Biochemist: The target is a Dabb family protein from Bacteroidota, and the binder is an 89-residue minibinder.

Target sequence: MLTLGSVARANTRSHSEKAAGNSKELEGGFFHMVFFWLVDDTAEVKEKFLKELNNFVKEVDEIKKVHIGPPADTNRDVIDNTYSYNLLITFDSKKQQDIYQEHPAHKKFIENASSLWEKVLVYDSVKEN

Starting binder: QDTRERVIEIAADRSYLLLGGLSGREPKPLDVEELLARGYESDEAMLEEIFAVHRERAEEELGGNPALVEEAAARFERSMRSLPESLRW

Predicted structure:
Amino acid sequence: MLTLGSVARANTRSHSEKAAGNSKELEGGFFHMVFFWLVDDTAEVKEKFLKELNNFVKEVDEIKKVHIGPPADTNRDVIDNTYSYNLLITFDSKKQQDIYQEHPAHKKFIENASSLWEKVLVYDSVKEN
Amino acid sequence: QDTRERVIEIAADRSYLLLGGLSGREPKPLDVEELLARGYESDEAMLEEIFAVHRERAEEELGGNPALVEEAAARFERSMRSLPESLRW
Repeated sequence: MLTLGSVARANTRSHSEKAAGNSKELEGGFFHMVFFWLVDDTAEVKEKFLKELNNFVKEVDEIKKVHIGPPADTNRDVIDNTYSYNLLITFDSKKQQDIYQEHPAHKKFIENASSLWEKVLVYDSVKEN
Repeated sequence: QDTRERVIEIAADRSYLLLGGLSGREPKPLDVEELLARGYESDEAMLEEIFAVHRERAEEELGGNPALVEEAAARFERSMRSLPESLRW
């Protein structure tokens, strides 16, 4: 006797597809945006800062996505392009940000590299949902 | 104590990098052990002593340009007074 298995409906109706977020949205639910002003703009300071920063972010599993970069070449009045580097981190939630704040790698980076910057500015943002 | 030592170490490094960047030369670093040995009545007194030592170094490294000496002093002092904020990110 042949047993025919149930044919599972392969389609998911638009109802369940509409529960998904917009594909243009950044991954994560908590966005940590840090702007550094380095003590000088020499290649030596920049290279050390970027090396230490990249090593630090690799060690923190709670980081979901990361961007590190200098200001874009833009100069309208509403643009603050006076910083040296931006660090943009996405986390799943504030819980991961709180773990990050106390993470040994974060403390080590500050200990090893805090002499390289003279000012920091932070914006934290969350998804509207 | 560990906090004061860390502040003095950061100050010496920032002074060195700032003066190096402004002068285009390798400046003489601040003497961290000497600064630690002075003893201070308060954290404010420590910062004022550190500011004075940095200004003397700036005069030695940049004294041919008073505007640069003033820039070096002002930037260093602002950065050191905002140090706690610069470490909380």

What does the site look like?

Structural biologist: It combines target strand residues, including H32, V34, F36, E118 and V120, with helical ones such as Y100, Q101, F109, I110, S114 and S115. Loops contribute V39, D40 and W117. The binder meets them with helix 1, helix 4 and its C-terminal residue. All structures and outcomes here come from comparing computed models of the interface, not from measurement.

Biochemist: The first step is D13->T. In binder helix 1, D13 rests against target S115 and hydrogen-bonds to it. What happens?

Structural biologist: Predicted binding is about the same, so the start remains the working design. T13 still touches S115 without the hydrogen bond, and binder R6 loses its contact with target E111. That hydrogen bond appears dispensable.

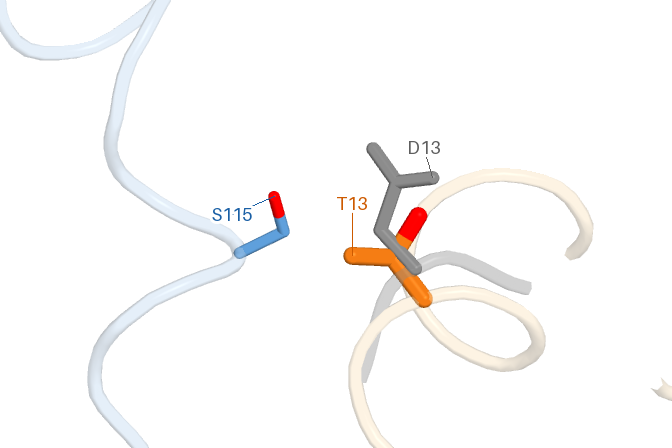
D13->T beside target S115, with the old side chain gray, the new one orange and target residues blue. These views use one predicted model apiece and draw its polar contacts as dashes; some don't hold up in repeat predictions, and the text doesn't count them.

Biochemist: What about R75->V? From binder helix 4, R75 forms a salt bridge with target E118 and a hydrogen bond to the backbone of target V39.

Structural biologist: That is a large predicted loss, and R75 stays. The variant has no reliable placement on the target. Valine is short and uncharged, so it presumably cannot replace either interaction.

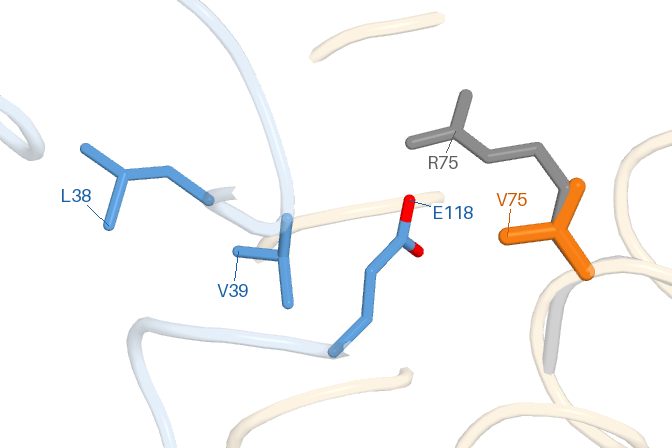
R75->V overlaid on the earlier design's pose, with target L38, V39 and E118.

Biochemist: In helix 1, binder L18 only grazes target V39. How does L18->W fare?

Structural biologist: It is expected to be a weaker binder, so leucine remains. The binding arrangement becomes uncertain, leaving no new contacts to interpret. The bulky indole may be hard to accommodate at this edge.

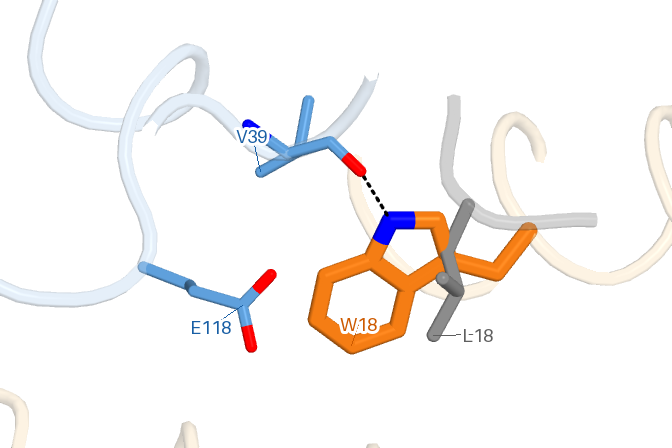
L18->W near target V39 and E118.

Biochemist: Further along that helix, G21 makes marginal contact with target D40. What does G21->Y do?

Structural biologist: The modelled interaction gets weaker, and the change is dropped. No dependable bound position emerges. Perhaps a large aromatic ring fits poorly beside this acidic target loop.

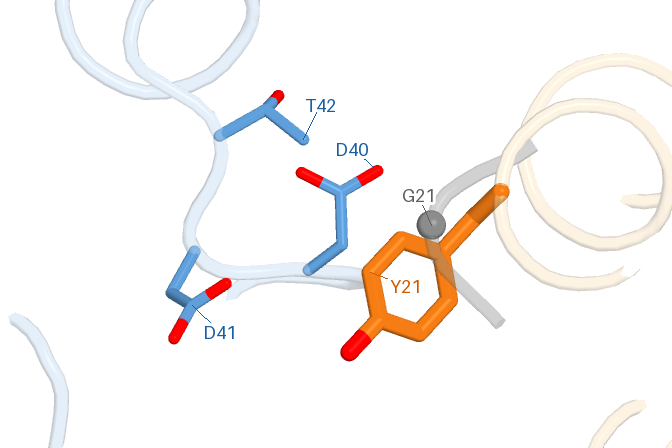
G21->Y with target D40, D41 and T42.

Biochemist: Suppose the binder arginine that links to target E118 and V39 becomes aromatic, with R75->Y?

Structural biologist: Predicted binding falls sharply, and the working design keeps R75. The complex is no longer well defined. Tyrosine can donate a hydrogen bond, but it lacks the positive charge that probably matters opposite E118.

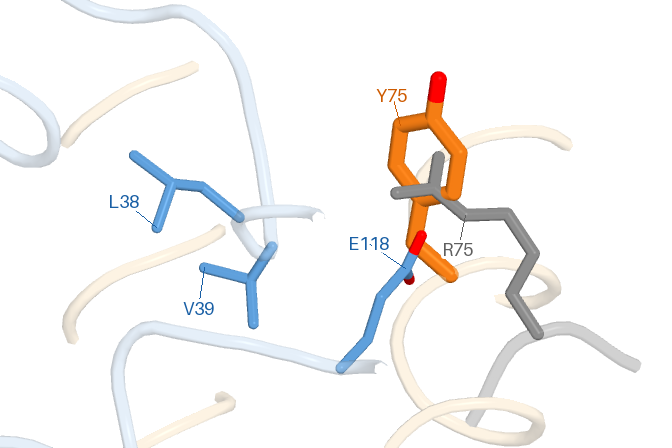
R75->Y with target L38, V39 and E118.

Biochemist: Binder I10, in helix 1, lightly brushes target S114 and S115. What follows from I10->T?

Structural biologist: A predicted loss, so isoleucine is retained. The variant cannot be placed with confidence, and such light contacts hardly explain why. Threonine is more polar and less favorable in helices, which might unsettle this part of the binder.

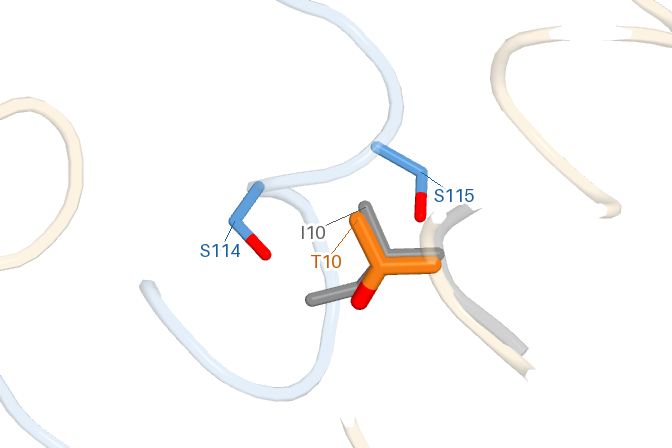
I10->T beside target S114 and S115.

Biochemist: At the binder's C terminus, W89 lies among target V34, F36, F56, L87, H106, F109, I110, W117 and V120. Its backbone hydrogen-bonds to target H32 and Q101. How does W89->V compare?

Structural biologist: It is expected to be a stronger binder and becomes the working design. V89 keeps contact with target V34, F36, W117 and V120, while its backbone bonds to H32 and Y100. A compact hydrophobic side chain may let the chain end settle more comfortably, even though it reaches less of the pocket.

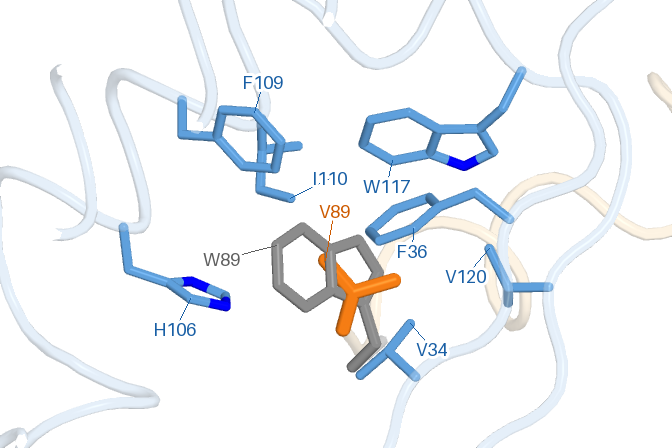
W89->V among target V34, F36, H106, F109, I110, W117 and V120.

Biochemist: With V89 in place, consider R14->Y. This helix 1 arginine leans on target S115 and hydrogen-bonds to the backbones of S114 and W117.

Structural biologist: The modelled interaction gets much weaker, so R14 stays. There is no trustworthy bound arrangement. A rigid ring probably cannot present hydrogen-bond donors to that stretch of backbone as a flexible side chain can.

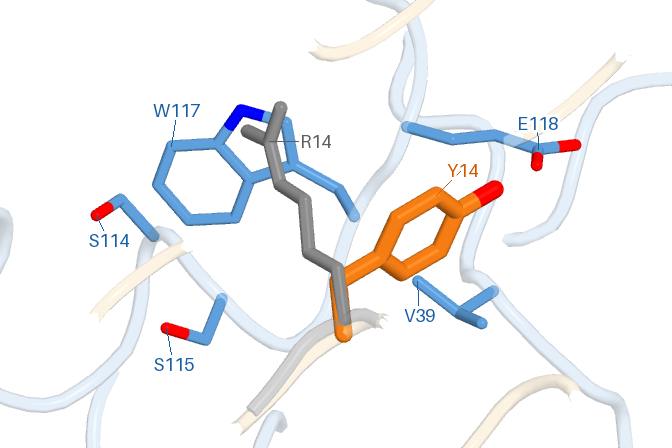
R14->Y overlaid on the earlier design's pose, with target V39, S114, S115, W117 and E118.

Biochemist: And R75->F, at the binder position that pairs with target E118 and reaches the V39 backbone?

Structural biologist: It brings a large predicted loss and is set aside. The binder's placement is again unresolved. Valine, tyrosine and phenylalanine all fare badly here, suggesting that neither hydrophobic surface nor bulk substitutes for arginine's charge and reach.

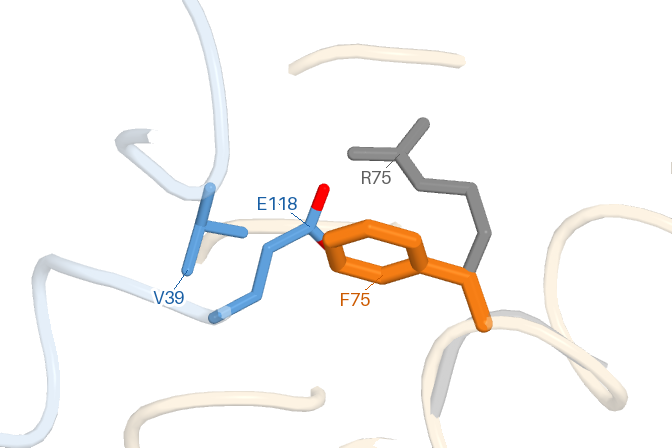
R75->F overlaid on the earlier design's pose, with target V39 and E118.

Biochemist: Binder L18 still just skims target V39. What does L18->Y give?

Structural biologist: No appreciable predicted difference, so the working design keeps leucine. Y18 sits against V39 and hydrogen-bonds to target E118, and binder V89 picks up target I110. The added contacts may only repay the cost of taking polar groups out of water.

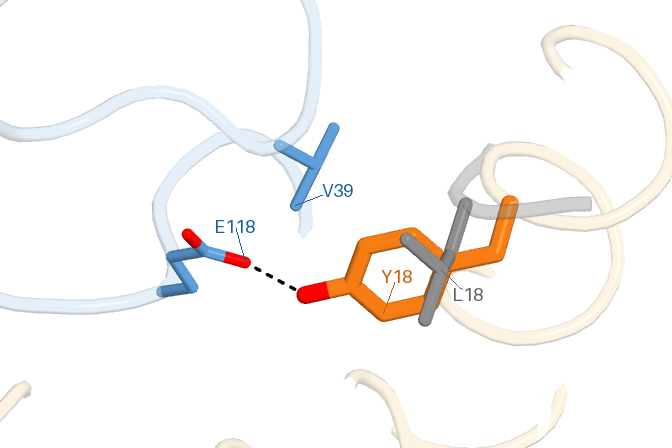
L18->Y with target V39 and E118.

Biochemist: Now D13->T is applied to the design carrying V89. Binder D13 again touches target S115 and hydrogen-bonds to it. What is the result?

Structural biologist: This time there is a predicted gain, and T13 is carried forward. As before, threonine keeps the packing without the hydrogen bond. A neutral residue may be easier to bury there, but its contacts do not explain the different outcomes. The effect seems to depend on the rest of the binder.

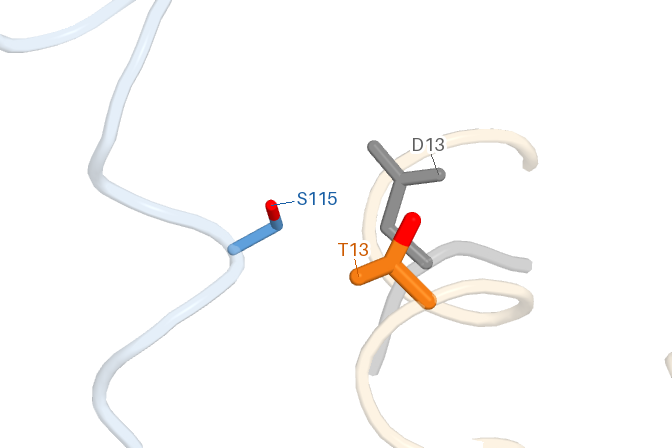
D13->T next to target S115.

Biochemist: Early in helix 1, binder R6 lies against target E111 and hydrogen-bonds to its backbone. What about R6->K?

Structural biologist: The modelled interaction holds level, and R6 remains for this step. K6 makes no persistent target contact, which suggests that the arginine's interactions with E111 contribute little.

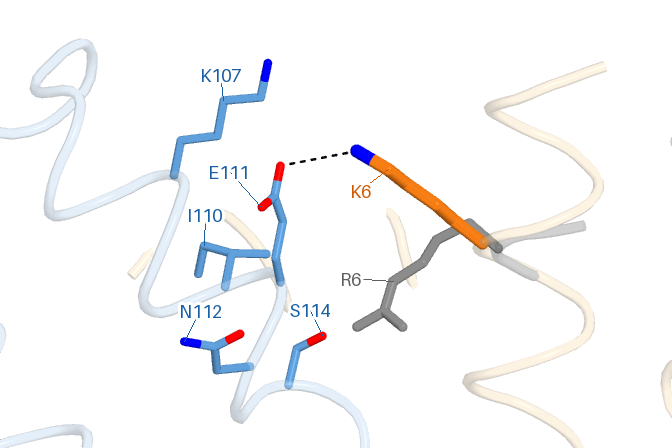
R6->K with target K107, I110, E111, N112 and S114.

Biochemist: Binder L17, also in helix 1, nestles against target V39 and L116. How does L17->S turn out?

Structural biologist: It is expected to be a much weaker binder, so leucine stays. No convincing complex emerges. Small, polar serine probably leaves uncovered the hydrophobic patch that leucine shields.

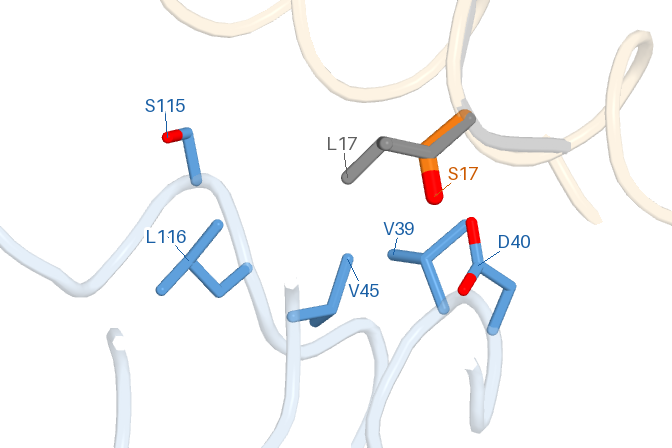
L17->S overlaid on the earlier design's pose, with target V39, D40, V45, S115 and L116.

Biochemist: Next door, L18->I swaps the binder leucine that grazes target V39 for its isomer. What happens?

Structural biologist: A large predicted loss, and the change is not kept. I18 grazes V39 just as leucine does, so the contacts offer no explanation. With tyrosine tolerated and tryptophan unfavorable, exact shape may matter more here than size or hydrophobicity.

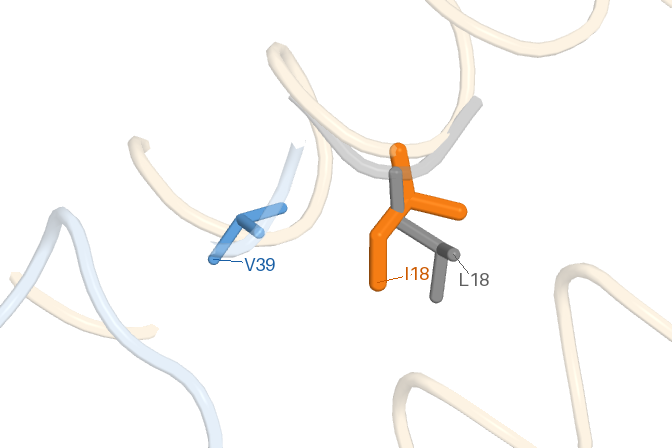
L18->I beside target V39.

Biochemist: At the end of binder helix 4, R88 has only glancing contact with target Q101 and V122. What does R88->Y do?

Structural biologist: The modelled interaction gets stronger, and Y88 joins the working design. It lies against target H32, Q101 and V122 and hydrogen-bonds to Q97 and D124. Binder V89 meanwhile trades target V120 for F109. Tyrosine plausibly suits this mixed surface by offering both a flat ring and a polar tip.

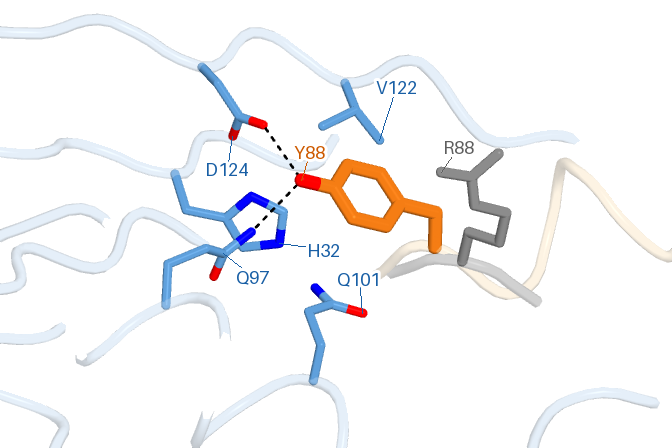
R88->Y with target H32, Q97, Q101, V122 and D124.

Biochemist: In the binder's N-terminal loop, D2 has no lasting contact with the target. And D2->F?

Structural biologist: That gives a predicted gain and is carried forward. F2 reaches target I110, and binder Y88 now rests against target D124. Binder R6 and L17 lose their packing against target E111 and L116, respectively. The benefit likely comes from covering hydrophobic surface on I110, for which aspartate is poorly suited.

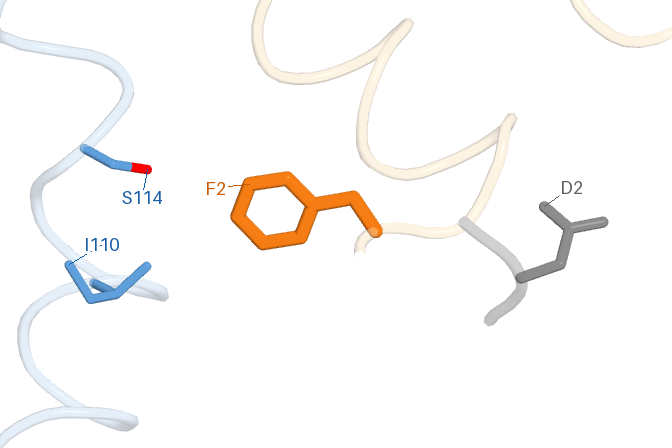
D2->F with target I110 and S114, the old binder overlaid on the new pose.

Biochemist: Binder R14 now touches target V39 and S115 and bonds to the backbones of S114 and W117. How does R14->Q compare?

Structural biologist: Predicted binding is essentially unchanged, so R14 is retained. Q14 keeps the packing and bonds to the backbones of target S115 and W117. Elsewhere, binder F2 gains target S114, while binder L87 and Y88 lose target I110 and H32, respectively. Set beside the tyrosine result, this suggests that position 14 needs a flexible hydrogen-bond donor more than a charge.

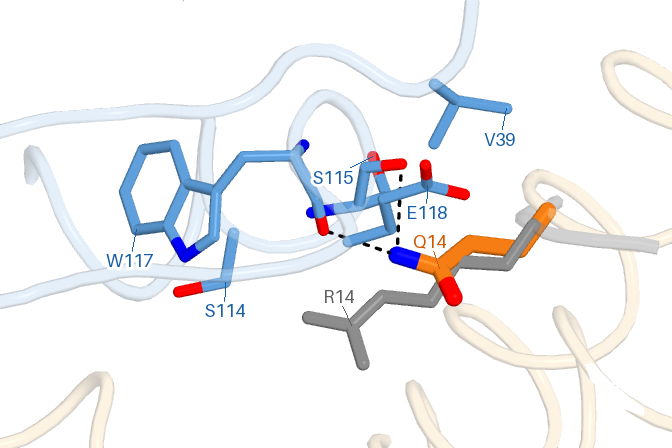
R14->Q with target V39, S114, S115, W117 and E118.

Biochemist: What about R6->Q + G21->K? Binder R6 hydrogen-bonds to the backbone of target E111, and binder G21 brushes target D40.

Structural biologist: Together they give a predicted gain, and both are kept. Q6 only skims E111, and K21 only skims target V39. Binder F2 gains target S114, and binder S86 swaps its backbone bond to target W117 for a side-chain bond and packing. Binder R75 loses its bond to V39, and binder L87 leaves target I110. Lysine might complement the nearby acidic loop, but neither change is seen alone, so neither can take the credit.

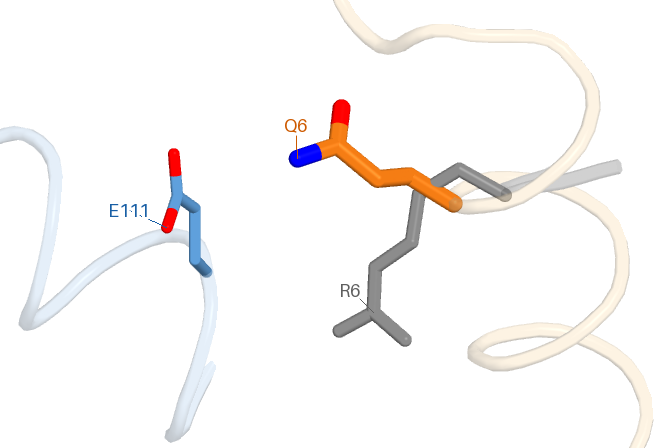
R6->Q beside target E111.

Biochemist: Which design ranks highest overall?

Structural biologist: The one carrying D2->F + R6->Q + D13->T + G21->K + R88->Y + W89->V. It is expected to be a much stronger binder than the start, and its interface is predicted with confidence.

Its sequence: QFTREQVIEIAATRSYLLLGKLSGREPKPLDVEELLARGYESDEAMLEEIFAVHRERAEEELGGNPALVEEAAARFERSMRSLPESLYV

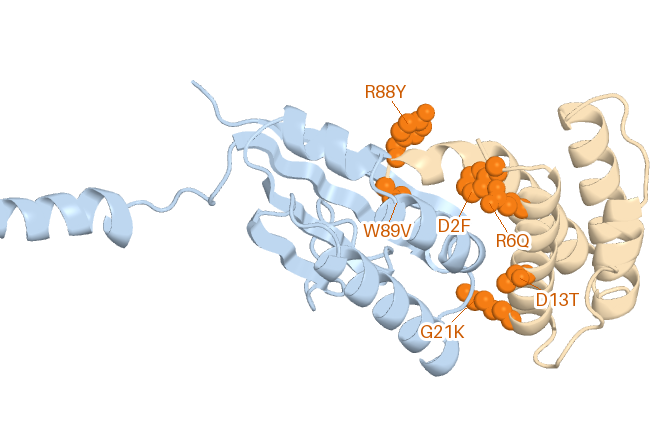
The whole final complex, with the target pale blue, the binder pale orange and side chains that differ from the start as orange spheres.

Biochemist: So what does this target want from a binder?

Structural biologist: The predictions favor a compact hydrophobic residue at binder position 89. In the final model, that valine sits against target V34, F36, F109 and V120, with its backbone bonded to H32, Y100, Q101 and H106. They also favor phenylalanine at position 2, over target I110 and S114, and tyrosine at 88, although the only steady contact Y88 has in the final model is a backbone bond to target Q101.

Along the binder's helices, they favor arginine at 75 for the salt bridge with target E118, leucine at 17 against target V39 and L116, and a flexible donor, arginine or glutamine, at 14 for the target backbone around W117. Isoleucine at 10 and threonine at 13 cover target S115, while glutamine at 6 and lysine at 21 are supported only as a pair.

The predictions argue against valine or the aromatic replacements tried at 75, serine at 17, tyrosine at 14 or 21, threonine at 10, and isoleucine or tryptophan at 18. Those results at 10, 18 and 21 also caution that a residue with little target contact is not necessarily free to change.